Designing a minibinder for a Bacillus DUF2691 protein

The target is a Bacillus protein of the DUF2691 family, possibly just one domain of it.

Target sequence: MRFYVADDSGYINEMLSFIFEDMSKYDWIFADMVPHVYKGGVEVMDTIFEQEKFYILGEDLYSFLKEYKVLLIFGVVIAVEKGNEKILENIPEPPIITENREYWKDEYNLTLPGSVMEFGFFDTSILMFASDDNYNIEKFKSSFQNVVFYVEDEL

Its site combines hydrophobic side chains (Val34, Val42, Met45, Ile73, Phe74, Trp104, Phe122) with acidic ones (Asp32, Glu43, Glu50, Asp123) and the basic Arg101.

Starting binder: MKIKPKQIILPASTPFTPTKPELNLPEGYNDVSVEVEKEGDKKYINLYLEVTDEQIEEAIRENGSRRDGNLELAGVKKLFMREAKKYVKRELEK

Folding the sequences together gives this model.
Amino acid sequence: MRFYVADDSGYINEMLSFIFEDMSKYDWIFADMVPHVYKGGVEVMDTIFEQEKFYILGEDLYSFLKEYKVLLIFGVVIAVEKGNEKILENIPEPPIITENREYWKDEYNLTLPGSVMEFGFFDTSILMFASDDNYNIEKFKSSFQNVVFYVEDEL
Amino acid sequence: MKIKPKQIILPASTPFTPTKPELNLPEGYNDVSVEVEKEGDKKYINLYLEVTDEQIEEAIRENGSRRDGNLELAGVKKLFMREAKKYVKRELEK
Repeated sequence: MRFYVADDSGYINEMLSFIFEDMSKYDWIFADMVPHVYKGGVEVMDTIFEQEKFYILGEDLYSFLKEYKVLLIFGVVIAVEKGNEKILENIPEPPIITENREYWKDEYNLTLPGSVMEFGFFDTSILMFASDDNYNIEKFKSSFQNVVFYVEDEL
Repeated sequence: MKIKPKQIILPASTPFTPTKPELNLPEGYNDVSVEVEKEGDKKYINLYLEVTDEQIEEAIRENGSRRDGNLELAGVKKLFMREAKKYVKRELEK
């Protein structure tokens, strides 16, 4: 199922906090990003987020978010089963979240076979969440106000 | 319309003398400017891209709907923000 919220701050530290307890149960893939990484209130430009797309262990992501604030103006964030790094090789060439009409259709499901959850950060205005796992769906829905099943035609 | 990416925040002591930004953007998207603001112990670098009403209407027409045209314009914004960051990194390396 796919869900949308208009409360996208863009900060991973805030928007993904609802799954921090489970973050290390998965590994994570980042793609199609416009990132800003901060430490001490200033931008840091020499982290893994400078890569165009990457795979990171859930425990490393969790540790990273304790030290850095990460803002995704745009980006696709995908949770996968641990050790399934090969999925990274199947991620299509950007753009994924912009200029991709299929990403915003109600029928659009998880982008990658074998993924568990998908987050679309769109211009700090809309957060997309997709999952087939009722446990994760209910956690998401209980963590945000005004969760909707579709995006208005005037995106 | 003026597209303003998230301002880049650096330590105030960071040397940065802006030059005319020349960004790798789609044809016609070339009205770019840069401003530097200093406040307290921080330096804020702001880049702007001006997008005309004609460019907006062209995007809508080419894509067949306002929604799809806005998705294309979001792609331009995304590319501009990436190119703006690259520009700042290059200027810092001088």

This 94-residue minibinder meets the site mainly through its second helix and first strand. Each candidate carries substitutions in the incumbent, the best binder so far, and is compared with it. All structures and binding effects here are computed predictions, with no laboratory measurement behind them.

True or false: with lysine 20 changed to isoleucine, the binder no longer binds as well as the starting design. False; it is predicted to bind better. Neither side chain makes steady contact with the target from this loop. Elsewhere, binder Ala74 gains packing against target Phe74 while binder Met81 loses it, and the contacts offer no clear explanation. This candidate becomes the incumbent.

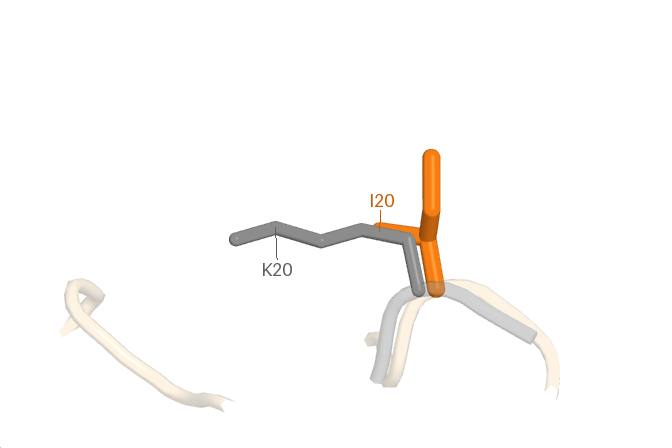
Lysine 20 to isoleucine, with the old side chain gray and the new one orange; target residues, blue in these close-ups, are too distant to appear. The close-ups each come from a single predicted structure, whose polar contacts are dashed; the text follows the consensus of the predictions, so the two can differ.

Does a candidate with alanine 74 to arginine, arginine 82 to glutamine, lysine 85 to glutamate and leucine 92 to proline hold the target more tightly? Seemingly not; its predicted grip loosens greatly, and it has no reliable pose. In the incumbent, Ala74 nestles against target Phe74, Thr98 and Phe122, Arg82 pairs with target Asp32, and Lys85 with target Glu43 and Glu50. Crowding, lost charge pairing and a helix-breaking proline are all plausible causes.

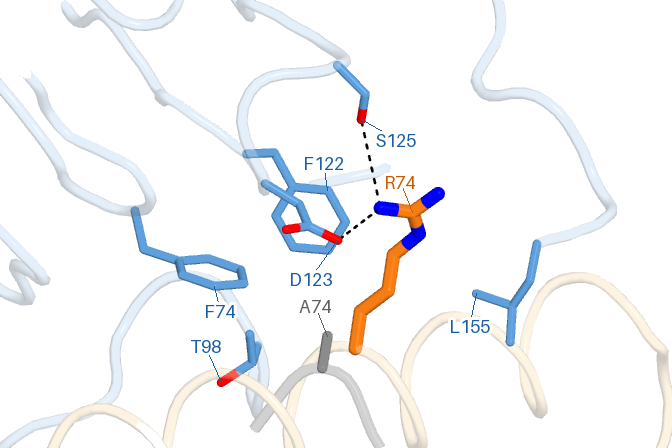
Alanine 74 to arginine, near target Phe74, Thr98 and Phe122.

Could you tell me whether serine 13 to aspartate is likely to hurt the interaction? No, the predicted interaction stays about the same. This loop position has no steady target contact before or after, so the added charge presumably faces solvent. The incumbent stays.

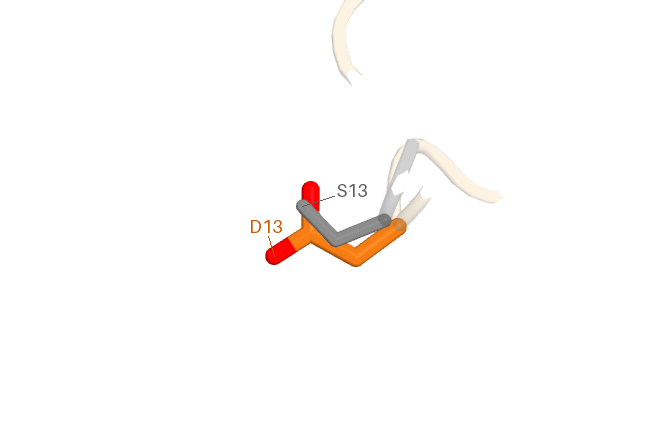
Serine 13 to aspartate, with no target residue close enough to draw.

Do proline 5 to leucine and lysine 42 to phenylalanine leave affinity intact? Yes, predicted affinity is essentially unchanged. Leu5, in the first strand, only grazes target His36. Phe42, in the third, rests on target Val42 as the lysine did. Binder Ile8 gains packing while Ile9 loses some, perhaps an even trade. Neither substitution is kept.

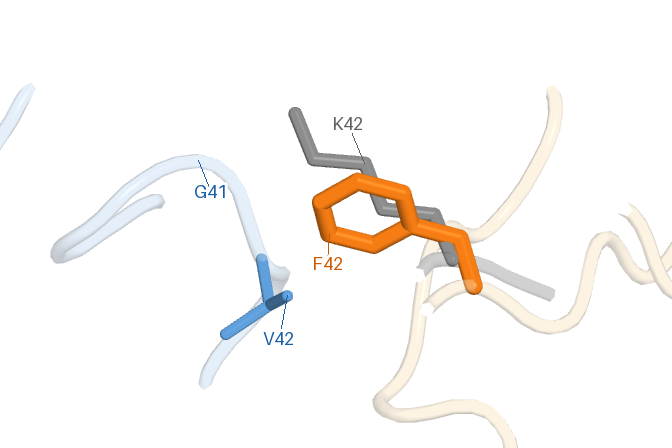
Lysine 42 to phenylalanine, beside target Gly41 and Val42.

True or false: with lysine 42 to leucine, asparagine 63 to glycine, arginine 67 to asparagine and alanine 74 to leucine, the binder falls short of the incumbent. True; it is predicted to bind far less well. Asn67 loses the arginine's hydrogen bond to the backbone of target Trp104, and Leu42 and Gly63 contribute little. Leu74 only brushes target Phe122 and Asp123, where alanine packed closely. The larger side chain may push the helix away, though no substitution is isolated.

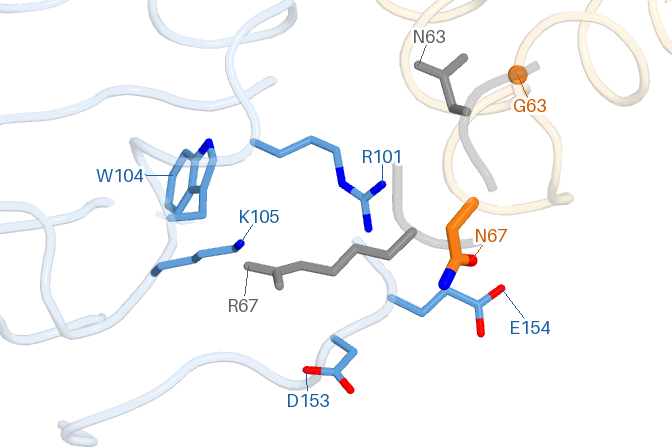
Arginine 67 to asparagine and asparagine 63 to glycine, near target Arg101, Trp104 and Asp153.

Does the binder hold on more tightly with isoleucine 9 to proline and glutamate 72 to aspartate? Seemingly not; its modelled grip loosens. Pro9 keeps the packing on target Val42 and the backbone hydrogen bond with target Glu43, and adds target Tyr38. Position 72 remains marginal. These contacts do not explain the loss, although proline generally suits strands poorly and aspartate favors helices less than glutamate does.

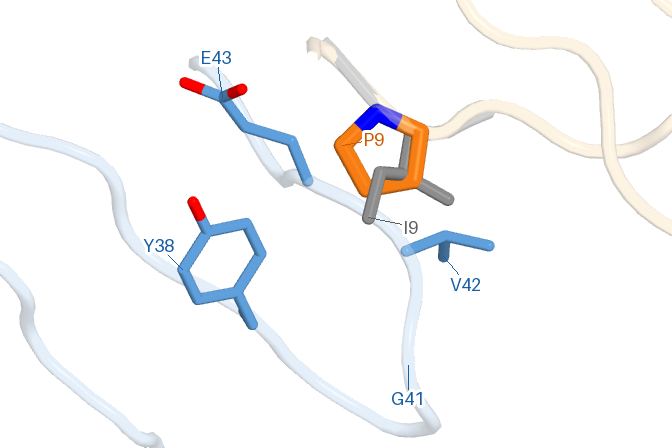
Isoleucine 9 to proline, beside target Tyr38, Val42 and Glu43.

Are leucine 71 to phenylalanine and arginine 82 to tyrosine likely to hurt the interaction? Yes, the prediction is that they do. Leu71 sits among target Trp104, Phe122 and Leu155; the rigid ring trades Phe122 for Arg101. Tyr82 hydrogen-bonds to target Glu52 but gives up the salt bridge with target Asp32 and the bonds to nearby backbone. Poorer fit, lost charge or both could be responsible.

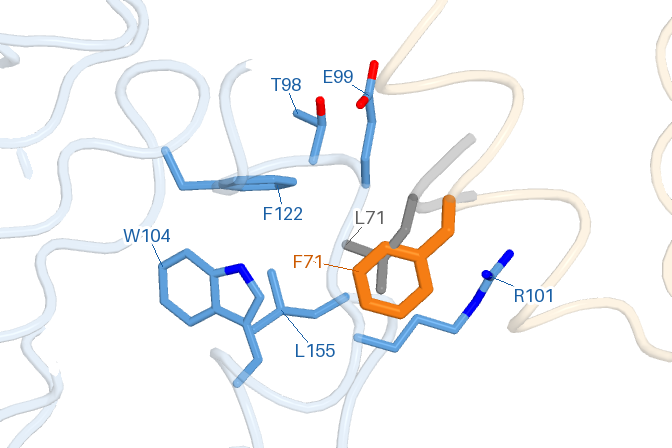
Leucine 71 to phenylalanine, among target Arg101, Trp104, Phe122 and Leu155.

Do methionine 81 to alanine and arginine 82 to lysine leave affinity intact? Yes, computed affinity holds about level. Ala81 still touches target Val34 but no longer reaches Ile73. Lys82 also packs on Val34 and moves its salt bridge from target Asp32 to Glu52. This suggests that position 82 can use either acidic partner if it stays positive. The incumbent is retained.

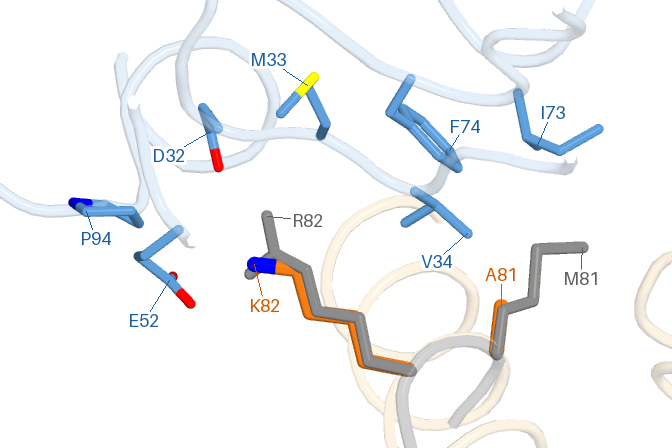
Arginine 82 to lysine and methionine 81 to alanine, near target Asp32, Val34, Glu52 and Ile73.

True or false: with isoleucine 8 to arginine, isoleucine 9 to phenylalanine, leucine 71 to lysine and lysine 85 to methionine, binding is weaker. True; it is predicted to be much weaker. Arg8 gains a salt bridge with target Glu43, but Phe9 loses the backbone bond to that residue, and Met85 cannot pair with target Glu43 or Glu50. Lys71 brings charge to a hydrophobic patch and loses target Trp104 and Phe122. The new bridge apparently cannot offset these combined losses.

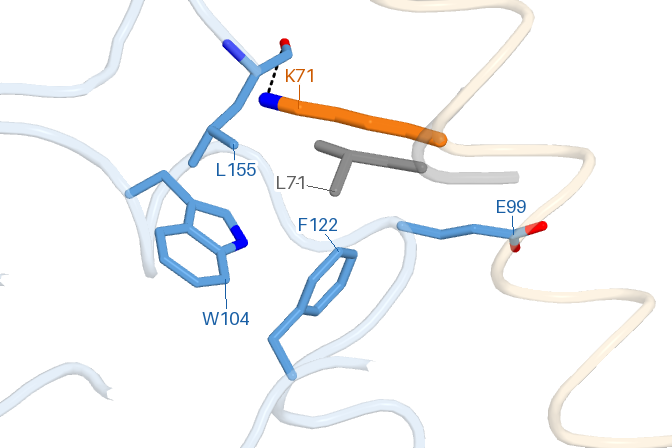
Leucine 71 to lysine, near target Trp104, Phe122 and Leu155.

Does a candidate with isoleucine 8 to leucine, leucine 10 to asparagine, asparagine 63 to methionine and lysine 77 to alanine grip more tightly? Seemingly not; predicted binding is far weaker, with no dependable placement on the target. Of the original residues, only Lys77 has a firm contact, including a salt bridge with target Asp123. Losing that may matter, as may a polar asparagine in the strand, but their effects cannot be separated.

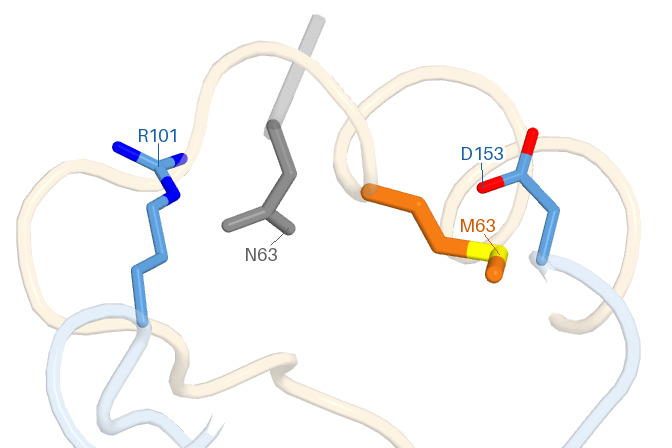
Asparagine 63 to methionine, laid onto the incumbent's pose near target Arg101 and Asp153.

Could you say whether valine 88 to tyrosine is likely to hurt the interaction? Yes, it is predicted to hurt severely. Val88, in the second helix, lightly touches target Met45. Tyrosine makes no steady contact, and binder Ile9 slips off target Val42. So small a contact change hardly explains the drop; the bulky ring may disturb how the binder's helix and strand sit together.

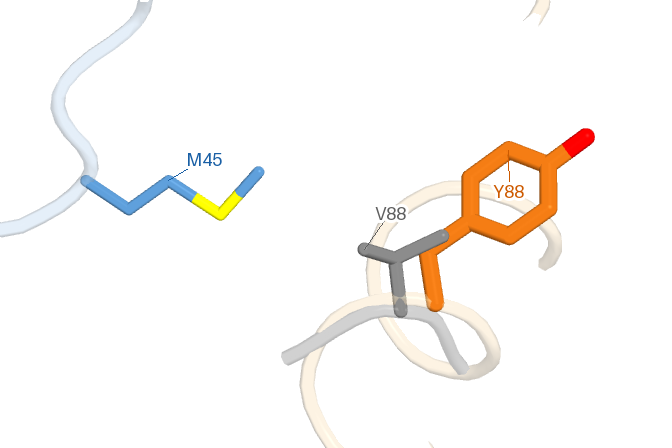
Valine 88 to tyrosine, near target Met45.

Does arginine 67 to methionine leave affinity intact? Yes, predicted affinity is about the same. The hydrogen bond to target Trp104 and packing on Asp153 give way to packing on target Arg101, Glu152 and Leu155. A long, uncharged side chain seems an adequate replacement, but the incumbent stays.

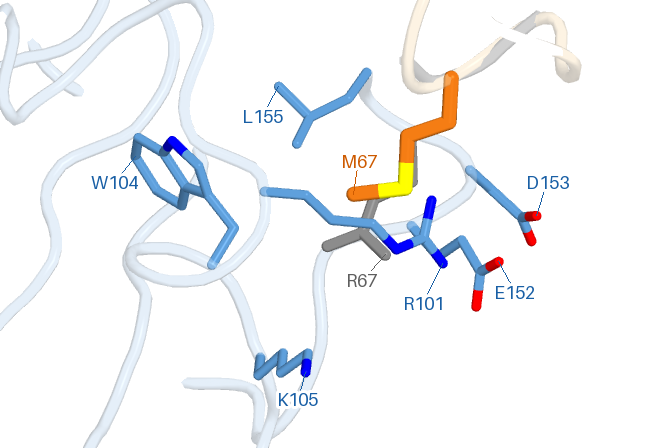
Arginine 67 to methionine, near target Arg101, Trp104, Glu152 and Leu155.

True or false: with asparagine 63 to aspartate and valine 88 to tyrosine, the binder binds less well than the incumbent. True, according to the prediction. Asp63 forms no salt bridge with target Arg101, merely grazing it, and Tyr88 skims target Met45. Binder Arg67 loses its contacts with target Trp104 and Asp153. The decline is milder than with Tyr88 alone, so aspartate may compensate somewhat, though the contacts do not show how.

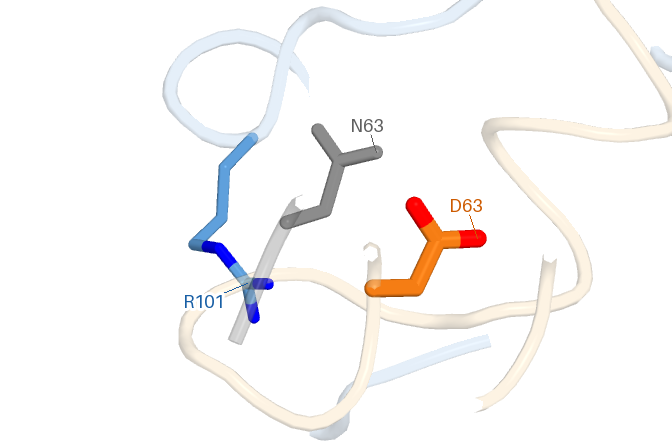
Asparagine 63 to aspartate, beside target Arg101.

Does the arginine 67 to glutamine candidate hold on more tightly? Seemingly not; its modelled grip stays similar. Glutamine drops the bond to target Trp104 but hydrogen-bonds to target Arg101 and the backbone of Asp153. As with methionine, new contacts appear to replace old ones, so charge looks optional here. Arg67 remains.

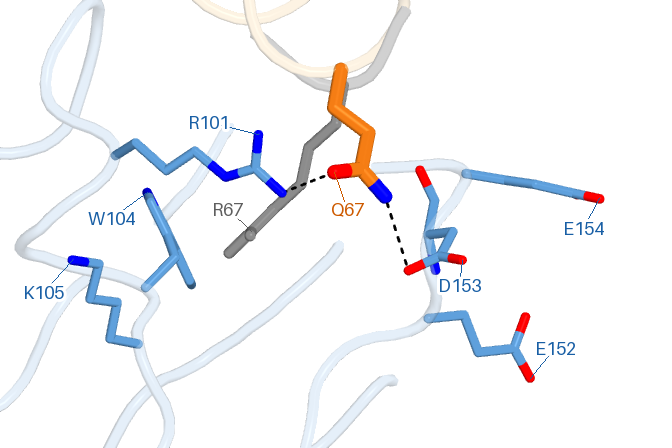
Arginine 67 to glutamine, near target Arg101, Trp104 and Asp153.

Are lysine 6 to leucine and glutamate 72 to glutamine likely to hurt the interaction? No, they are predicted to help. Leu6 keeps the packing on target His36, and nearby binder Ile8 now packs on target Glu43 and Met45. Gln72, like the glutamate, just grazes target Glu99. Leucine may suit the histidine ring better, and glutamine may ease repulsion between acids, but neither is tested alone. Both enter the new incumbent.

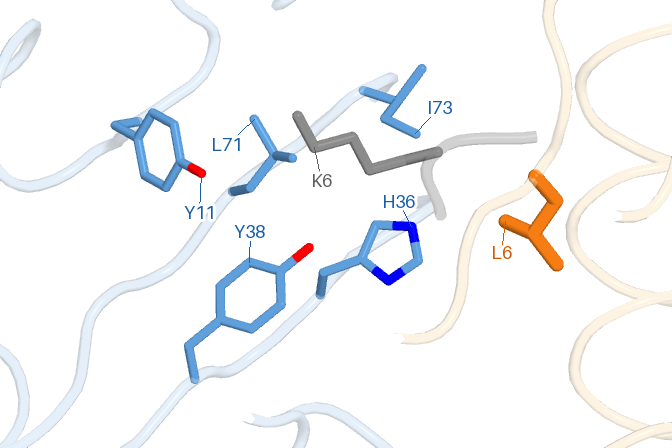
Lysine 6 to leucine, near target His36, Tyr38 and Leu71.

Do leucine 71 to methionine, lysine 77 to tyrosine, lysine 78 to arginine and lysine 89 to methionine leave affinity intact? No, predicted affinity drops sharply. Met71 keeps the hydrophobic contacts, but Tyr77 and Met89 forfeit salt bridges with target Asp123 and Glu50. Arg78 still pairs with target Asp32, yet loses packing on Val34 and a hydrogen bond to Thr98. Removing positive charge from this acidic surface is a plausible cause.

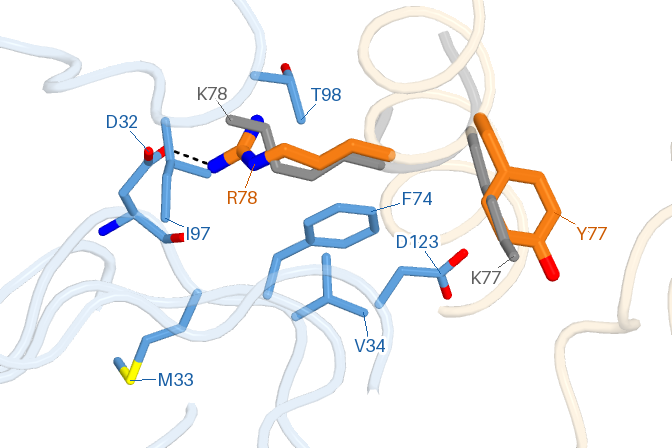
Lysine 78 to arginine and lysine 77 to tyrosine, near target Asp32, Phe74, Thr98 and Asp123.

True or false: with glutamate 22 to isoleucine and lysine 42 to phenylalanine, the binder no longer matches the incumbent. False; it is predicted to bind about as well. Loop position 22 has no steady target contact either way. Phe42 packs on target Val42, whereas this incumbent's lysine lies against Gly41. Gains and losses elsewhere seem to balance, and neither substitution is adopted.

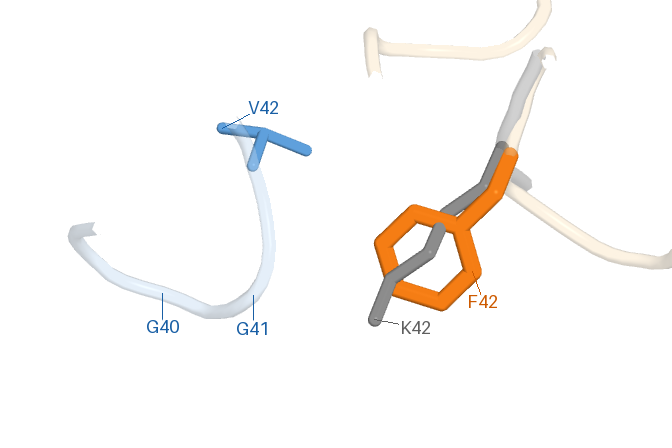
Lysine 42 to phenylalanine, beside target Gly40, Gly41 and Val42.

Does a candidate with isoleucine 3 to threonine, lysine 4 to phenylalanine, asparagine 30 to aspartate and lysine 42 to phenylalanine hold on more tightly? Seemingly yes; predicted binding improves. Thr3, Phe4 and Asp30 make no steady target contact, and Lys4's hydrogen bond to target Thr124 disappears. Phe42 again rests on target Val42, and binder Leu71 gains packing on target Leu155. Since Phe42 also appears in candidates that made no headway, it cannot take sole credit, and the cause remains unclear. All four are kept.

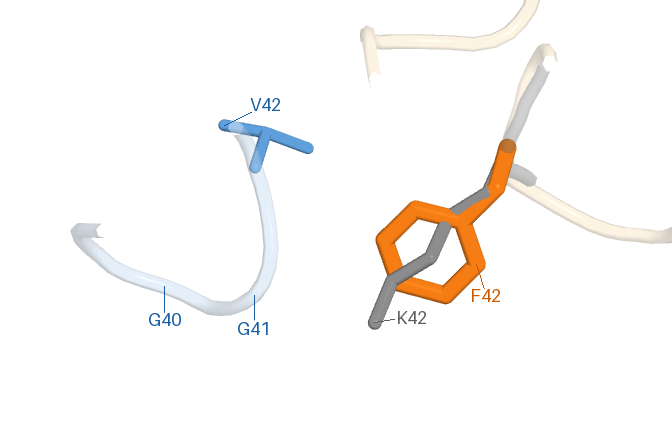
Lysine 42 to phenylalanine, near target Gly40, Gly41 and Val42.

That candidate is the best overall. It carries Thr3, Phe4, Leu6, Ile20, Asp30, Phe42 and Gln72, has a confidently modelled interface, and is predicted to bind far better than the starting design.

Final binder: MKTFPLQIILPASTPFTPTIPELNLPEGYDDVSVEVEKEGDFKYINLYLEVTDEQIEEAIRENGSRRDGNLQLAGVKKLFMREAKKYVKRELEK

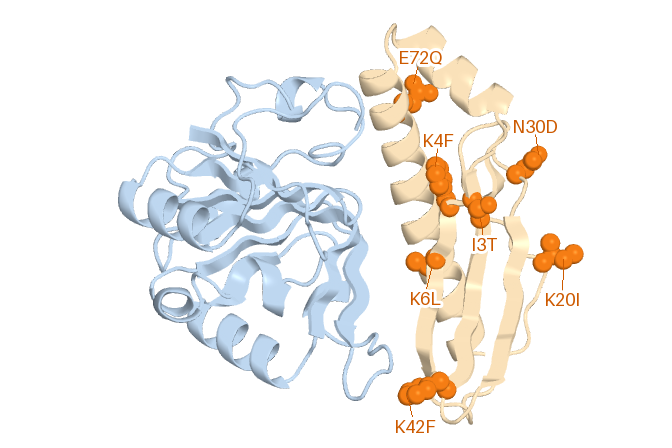
The whole final complex, with the target pale blue, the binder pale orange and side chains that differ from the start as orange spheres.

For this target, the predictions favor a helix that combines close hydrophobic packing with positive charge. Binder Leu71 fits against target Trp104, Phe122 and Leu155, and small Ala74 against target Phe74, Thr98 and Phe122. Binder Lys77 pairs with target Asp123, Lys78 and Arg82 with Asp32, Lys85 with Glu43 and Glu50, and Lys89 with Glu50, while binder Asp68 complements target Arg101. Alongside the helix, binder Ile9 bonds backbone to backbone with target Glu43, and nonpolar side chains at binder positions 6 and 42 cover target His36 and Val42.

There is room to vary: position 67 accepts methionine or glutamine, and alanine at 81 is tolerated together with lysine at 82. The predictions argue against tyrosine at 88 and, less certainly because these substitutions come in groups, against enlarging Ala74, replacing Leu71 or Ile9, or stripping the helix of its positive charges. The favored designs leave the helix's main contact residues alone and change positions at or beyond the edge of the interface.